# Refining a minibinder against a Desulfovibrio transcriptional regulator

The target is a helix-turn-helix transcriptional regulator from Desulfovibrio. Its binding site is a mostly helical surface, with a broad patch of nonpolar side chains bordered by glutamates.

Target sequence: MQEKDSLNWAMASVIYEARKAAGLTQVELADFSGLSKPYVSGLERGNINASVFALVRVAEVLKVSPAELMARVEREIAKGPAKPQKETGRPKG

Starting minibinder, 64 residues: DNDPSAEIAKILAKFLLEQLKEAKKKSKGKYSKKTKKSLKEFEKTFERYYSIAKEKGFSDKDFQ

Co-folded model of the target and the binder:
Amino acid sequence: MQEKDSLNWAMASVIYEARKAAGLTQVELADFSGLSKPYVSGLERGNINASVFALVRVAEVLKVSPAELMARVEREIAKGPAKPQKETGRPKG
Amino acid sequence: DNDPSAEIAKILAKFLLEQLKEAKKKSKGKYSKKTKKSLKEFEKTFERYYSIAKEKGFSDKDFQ
């Protein structure tokens, strides 16, 4: 669970920054990748565990190789939590 | 050169393994030529992270 949260936040950050660098809106990314706008929005909010099919489509549209996309995610995880975490419940102890 | 820690490599290898298994199950290997190429790139990326995790003491048990 904690591992997936770190992955999802890192993925969100990487996709957001790559989309902004490409000059695309979320709607445009969704349209070009064949994903729904809610799916793209959820990816960028860290709410979705991206499927490899979604990553293939997004990488194509954003012109980032699969290896480079994962390298960016790797580096983002290594930085620690960079985005504000929504008030998702931690287990109460 | 910034190889990831074993912890990060484990996270990414586990993610890629799960998603690649789902992709192969779902389509039974029926992909466009471009999609197949990209999936191979993700498979190579998985192998890199898996190798890093194993070199740093990660065991197959941690993959469960």
């Amino acid at each position: 669970m904690q591992e997936k949260d770190s992955l999802n936040w890192a993925m969100a950050s990487v996709i957001y920054e790559a989309r902004k660098a490409a000059g695309l809106t979320q709607v445009e990314l969704a349209d070009f990748s064949g994903l729904s706008k809610p799916y793209v929005s959820g990816l960028e909010r860290g709410n979705i565990n991206a499927s490899v099919f979604a990553l293939v489509r997004v990488a194509e549209v954003l012109k980032v190789s699969p290896a480079e996309l994962m390298a960016r995610v790797e580096r983002e995880i290594a930085k620690g939590p960079a985005k504000p975490q929504k008030e998702t419940g931690r287990p109460k102890g | 050169d910034n190889d990831p820690s074993a912890e990060i490599a484990k996270i990414l290898a586990k993610f890629l393994l799960e998603q690649l298994k789902e992709a192969k199950k779902k389509s039974k290997g029926k992909y466009s030529k471009k999609t197949k190429k990209s999936l191979k790139e993700f498979e190579k990326t998985f192998e890199r992270y898996y190798s890093i995790a194993k070199e740093k003491g990660f065991s197959d048990k941690d993959f469960q």

All structures and outcomes described here come from computation rather than measurement.

The binder meets the site with two helices and the loop between them. On helix 1, F15 lies against target L7, M11, N49, A50, L55 and M70. On helix 2, F42 covers target V52, L55, V56, P66 and M70. Each trial edits the best binder so far, called the parent, and edit positions always refer to the binder.

## The two helices and the edges of the site

Trial 1 changes P to K at position 4, and predicted affinity stands about level with that of the parent. The proline, near the start of helix 1, rests against target E74. The lysine instead lies along target A78 and hydrogen bonds to its backbone, while binder R48 loses its salt bridge to target E74. Gain and loss may offset each other, and the edit is not kept.

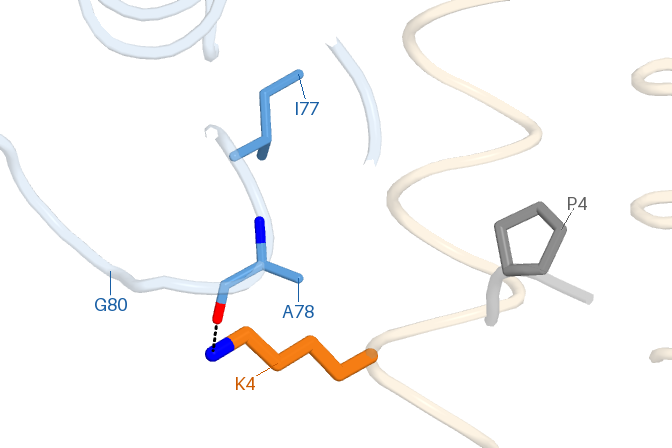
P to K at position 4 near target I77 and A78, with the old binder laid onto the new pose, the old side chain in gray, the new one in orange and target residues in blue. The close-ups each come from a single predicted structure, whose polar contacts are dashed; the description keeps to bonds found in a majority of the models.

Trial 2 combines S to A at position 38 with Y to N at position 49, and this variant is predicted to bind far less tightly than the parent. On the parent's helix 2, S38 touches target V56, while Y49 leans on target E74 and hydrogen bonds to it. The variant cannot be placed reliably on the target. Asparagine may be too short to do the work of tyrosine, but the effects of the two edits cannot be separated. Both are dropped.

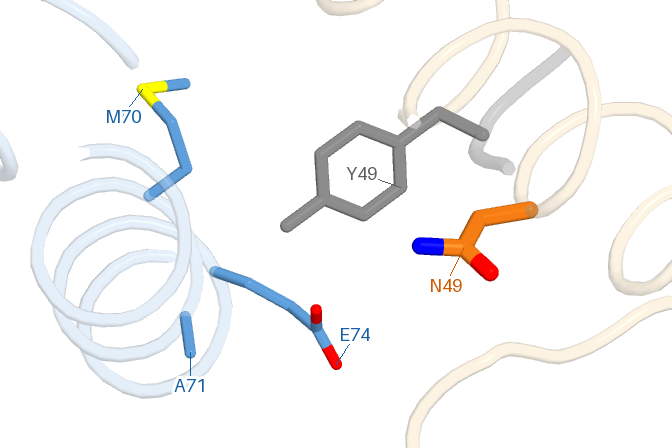
Y to N at position 49 near target M70, A71 and E74, with the variant laid onto the earlier design's pose.

In trial 3, upon changing A to F at position 23, the complex is predicted to form about as readily as before. The alanine touches target F53, and the larger ring reaches target V52 as well. However, binder Y31 loses contact with target F53, and binder L39 with target V52. The ring seems to take over surface that its neighbors already covered, so the alanine stays.

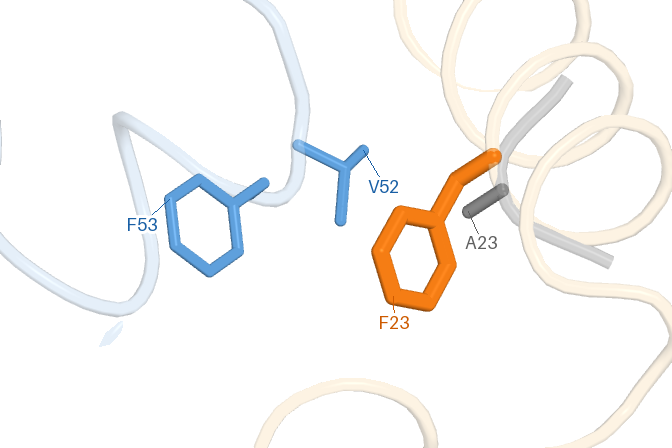
A to F at position 23, beside target V52 and F53.

The variant in trial 4, N to Y at position 2, should bind about as well as the parent, according to the prediction. The asparagine only grazes target E74, and the tyrosine finds no lasting partner, which probably leaves its ring little to contribute. The salt bridge from binder K10 to target E3 also disappears, at no evident cost. The parent is retained.

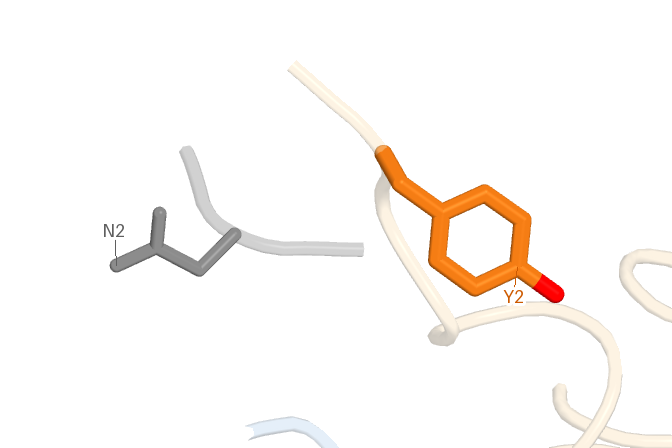
N to Y at position 2, with no target residue near enough to be drawn.

Trial 5 pairs L to W at position 12 with F to R at position 42, and the modelled variant behaves as a severely compromised binder. In the parent, L12 contacts target E74 and I77, and F42 sits in the middle of the nonpolar patch. No dependable arrangement emerges for the variant. Arginine would bring a charge onto a surface poorly able to compensate for it, and tryptophan may be too bulky for the leucine's space. Either could be responsible, and neither is kept.

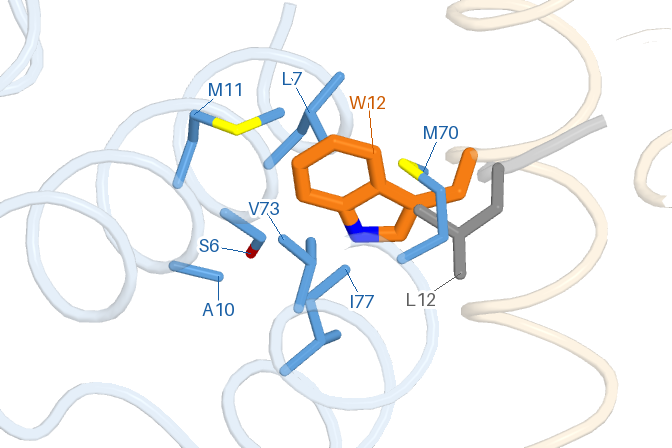
L to W at position 12 among target L7, M11, M70, V73 and I77, with the variant laid onto the earlier design's pose.

In trial 6, swapping I to F at position 8 and K to G at position 10 is expected to leave a much weaker binder. The parent's I8 fits against target I77 and A78, and its K10 pairs with target E3. The variant's position on the target is uncertain. Since the same salt bridge vanishes harmlessly in trial 4, likelier causes are crowding by the ring or a loosening of helix 1 by the flexible glycine. Both edits are discarded.

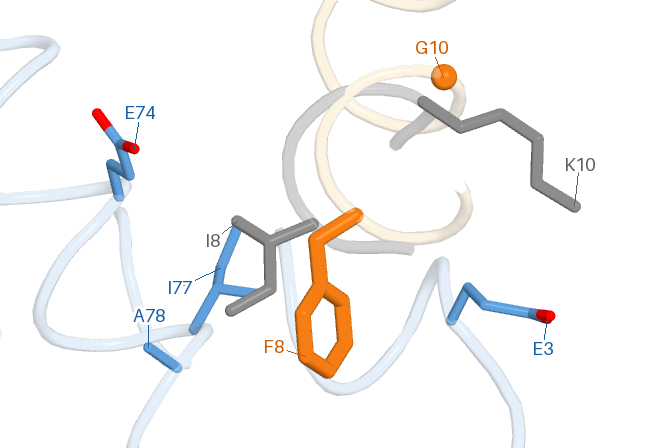
I to F at position 8 and K to G at position 10, with target E3, E74, I77 and A78.

Trial 7 changes A to G at position 23, and computed affinity stays roughly level with the parent's. The alanine's contact with target F53 gives way to a faint touch on target V52, and binder K10 again parts from target E3. With both glycine and phenylalanine tolerated, position 23 appears to contribute little. The edit is not carried forward.

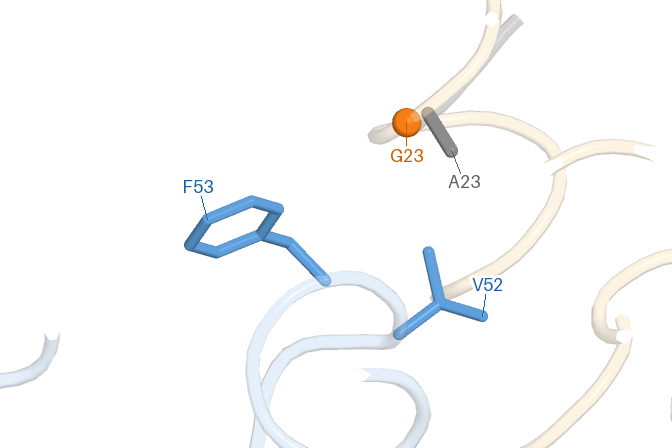
A to G at position 23, beside target V52 and F53.

Trial 8 makes E to M at position 7 and R to D at position 48, giving a variant predicted to bind about as tightly as the parent. The glutamate has no stable partner, and the methionine merely brushes target E3. The aspartate gives up the arginine's salt bridge to target E74. Helix 1 also trades contacts: binder I8 replaces P4 against target E74, and binder L12 exchanges target I77 for M70. The salt bridge looks dispensable in this setting, and the parent stands.

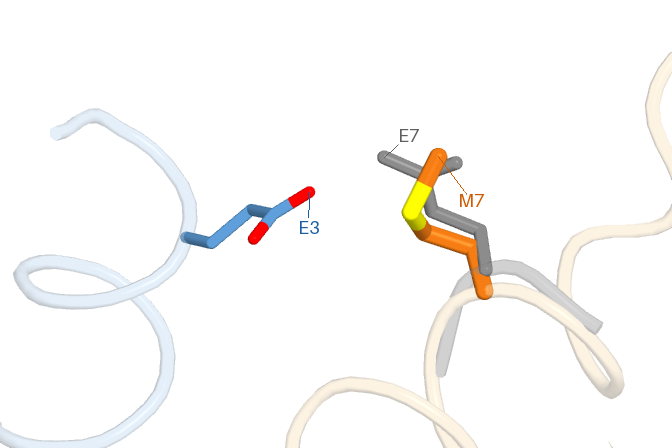
E to M at position 7, near target E3.

## The nonpolar patch and its borders

In trial 9, upon changing F to Y at position 15 and Y to L at position 31, the complex is predicted to form more readily. Binder Y15 preserves every contact of the phenylalanine and adds a hydrogen bond to the backbone of target A50. In the binder's loop, L31 rests on target F53 as the tyrosine did.

Tyrosine suits a place where a nonpolar surface meets a loop, because its ring covers the surface while its hydroxyl can reach exposed backbone. The new bond is therefore a plausible source of the gain, although neither edit is tested alone. This variant becomes the parent.

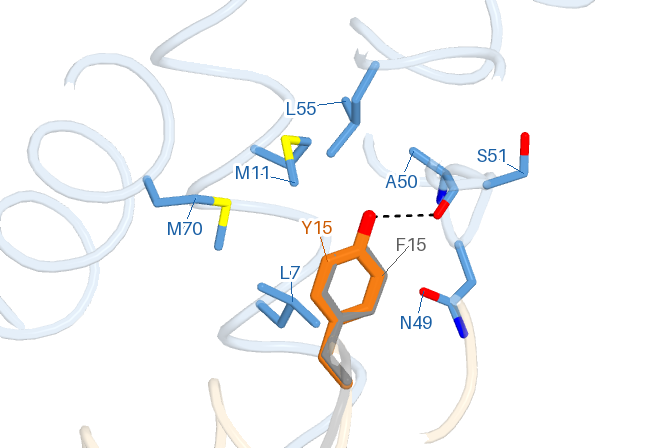
F to Y at position 15, among target L7, M11, N49, A50, L55 and M70.

The variant in trial 10, with K to E at position 14 and K to Y at position 34, is expected to bind about as well as the new parent. Binder K14 forms a salt bridge with target E3, whereas glutamate puts a like charge beside it. At position 34, tyrosine loses the lysine's salt bridge to target E60 but still lies against that residue and extends to target V56. The added packing may compensate, or these charge pairs may be worth little because water competes for them. Neither edit is kept.

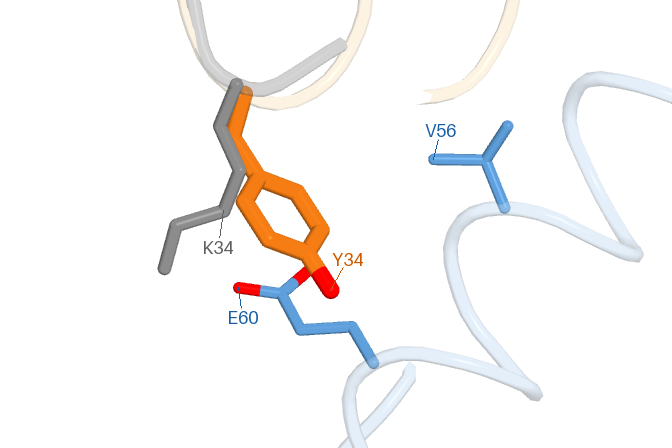
K to Y at position 34, beside target V56 and E60.

Trial 11 joins I to M at position 8 with L to F at position 16, and the variant behaves in the prediction as a far poorer binder. The methionine contacts target E74 and I77 but lacks the isoleucine's contact with target A78. The phenylalanine touches target M70, as the leucine did. Elsewhere, binder Y15 loses target M70, binder L20 loses target V52 and binder P4 loses target E74. One reading is that the larger ring props helix 1 away from the patch, though the methionine may share the blame. Both edits are dropped.

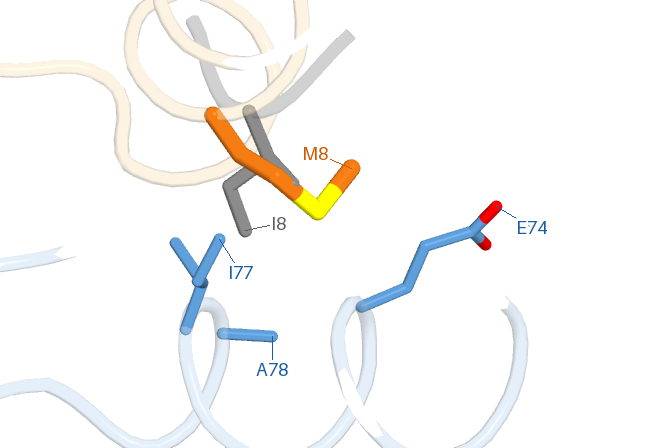
I to M at position 8, with target E74, I77 and A78.

## The acidic rim and the helix faces beside it

In trial 12, swapping K to R at position 10 and S to K at position 59 is predicted to leave a stronger binder. In this parent K10 has no persistent target contact, whereas arginine forms a salt bridge with target E3, perhaps helped by its longer reach and broad charged group. Position 59, in a loop, makes no steady contact before or after. The salt bridge is the visible change, but an indirect effect of the added lysine cannot be excluded. Both edits pass into the parent.

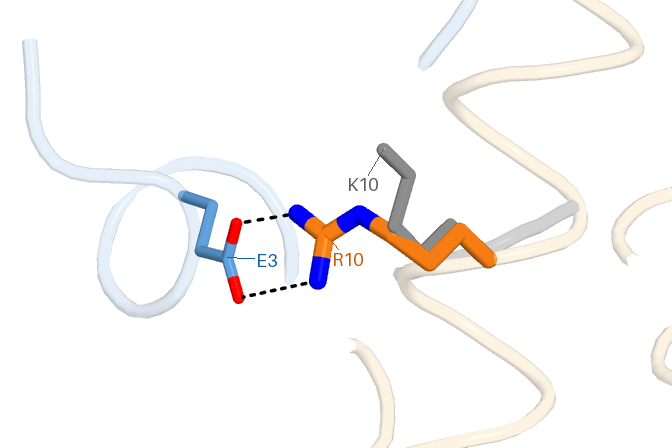
K to R at position 10, beside target E3.

Trial 13 changes E to Y at position 7, and predicted affinity remains about level with that of the parent. The glutamate lies close to the like charge of target E3, while the tyrosine settles against that residue. Replacing a repulsion with a contact would seem helpful, so the contacts do not explain this result. The glutamate stays.

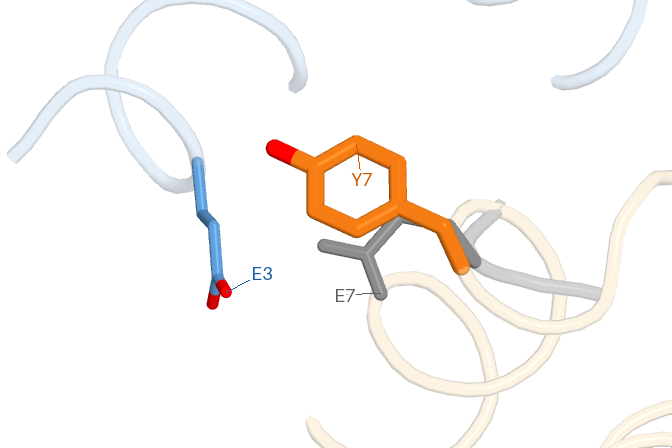
E to Y at position 7, beside target E3.

Trial 14 combines S to L at position 38 with Y to D at position 49, and the variant is computed to bind far less tightly than the parent. Binder S38 normally meets target V56, and binder Y49 holds target E74 through its ring and a hydrogen bond. The variant has no trustworthy placement. Aspartate could repel target E74, and leucine could crowd target V56. As in trial 2, both positions change together, so the result implicates the pair. Neither edit is retained.

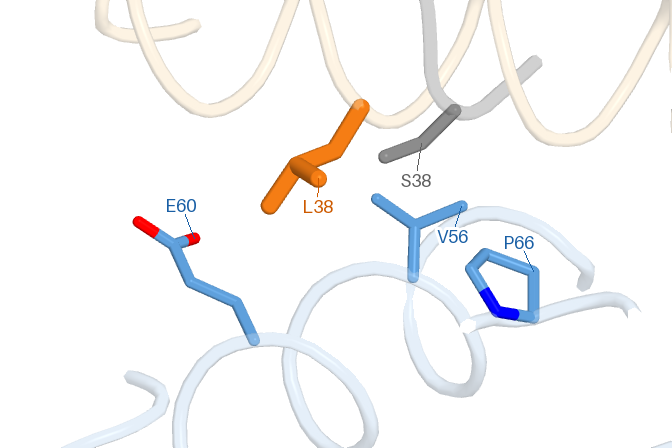
S to L at position 38, with target V56, E60 and P66.

In trial 15, upon changing P to K at position 4 in the current parent, the modelled complex forms more readily. The proline now has no stable contact, while the lysine lies against target A78 and hydrogen bonds to its backbone. Binder L12 loses contact with target I77.

The lysine makes the same contacts in trial 1, where the proline's contact with target E74 and the salt bridge from binder R48 are lost in exchange. Here it incurs neither loss, which may explain why the same edit fares differently. The variant becomes the parent.

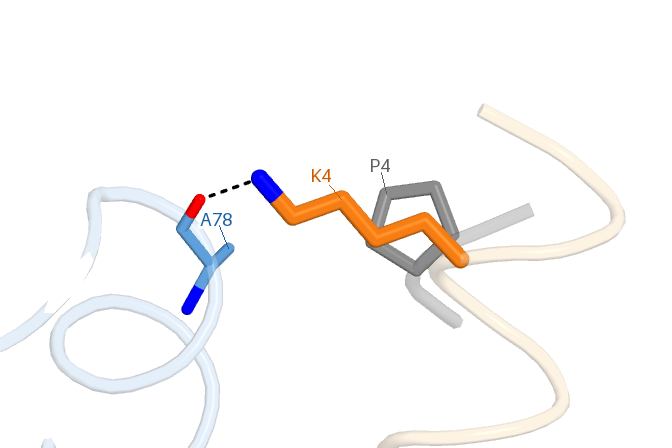
P to K at position 4, beside target A78.

## The central contacts and the binder's loop

The variant in trial 16, with L to H at position 12 and L to E at position 31, is expected to bind much less tightly than the parent. Binder L12 touches only target E74, whereas histidine contacts target M70, V73 and E74 and hydrogen bonds to the backbones of M70 and E74. The glutamate, like the leucine before it, lies on target F53. Elsewhere, binder I11 gains target L7 and binder E18 forms a salt bridge with target K4, while binder Q19 loses its hydrogen bond to target N49.

The added contacts do not account for so poor a result. A possible cause is the cost of stripping water from polar side chains to set them against nonpolar ones. Both edits are rejected.

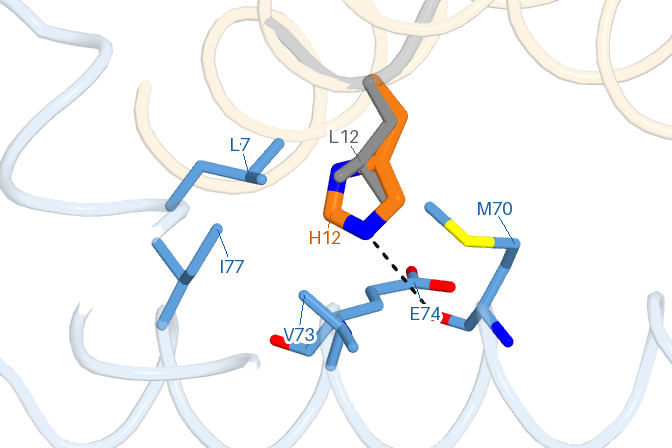
L to H at position 12, among target L7, M70, V73, E74 and I77.

Trial 17 pairs L to F at position 39 with F to H at position 42, and the modelled variant behaves as a greatly weakened binder. The parent's L39 and F42 both touch target V52, with F42 spreading across the patch to target M70. The variant's contacts cannot be assigned with confidence. Histidine, like the arginine of trial 5, may be too polar for this surface, and a ring at position 39 may not fit. The parent is unchanged.

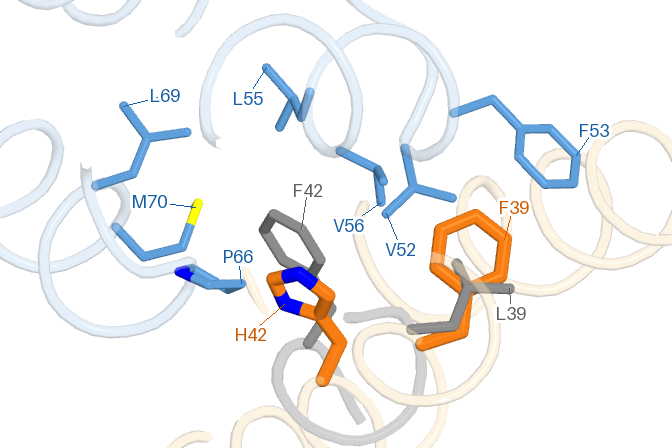
L to F at position 39 and F to H at position 42 near target V52, L55, V56, P66 and M70, with the variant laid onto the earlier design's pose.

## The whole interface

The best design is the variant from trial 15, predicted to bind far better than the starting minibinder. It carries P to K at position 4, K to R at position 10, F to Y at position 15, Y to L at position 31 and S to K at position 59.

Final sequence: DNDKSAEIARILAKYLLEQLKEAKKKSKGKLSKKTKKSLKEFEKTFERYYSIAKEKGFKDKDFQ

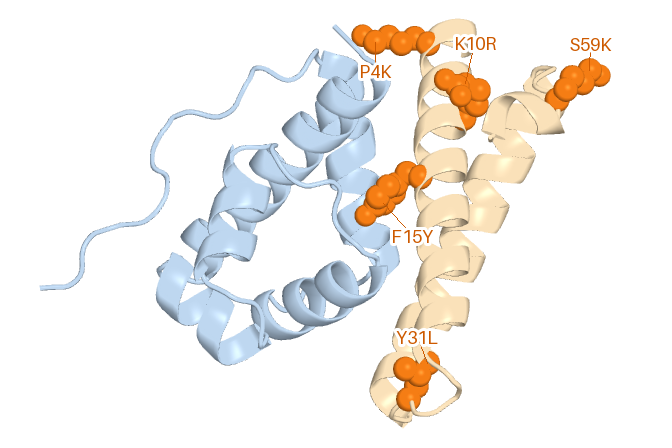
The final complex, with the target in pale blue, the binder in pale orange and the side chains that differ from the start as orange spheres.

The predictions favor aromatic side chains at binder positions 15 and 42, over the patch around target L55 and M70, with tyrosine at 15 also reaching the backbone of target A50. Around them, the favored designs keep aliphatic residues at positions 8, 12, 16, 31 and 39, a small serine at 38, and a tyrosine at 49 facing target E74. At the rim, they use arginine at 10 to pair with target E3 and, with the other retained edits in place, lysine at 4 to reach the backbone of target A78. Binder positions 2, 7, 14, 23, 34 and 48 appear tolerant of the changes tried.

The predictions disfavor variants that put polar or charged groups on the nonpolar patch, add bulky rings at positions 8, 12, 16 or 39, or replace binder S38 and Y49 together. Each of these warnings comes from paired edits, so it applies more firmly to the combination than to either residue alone.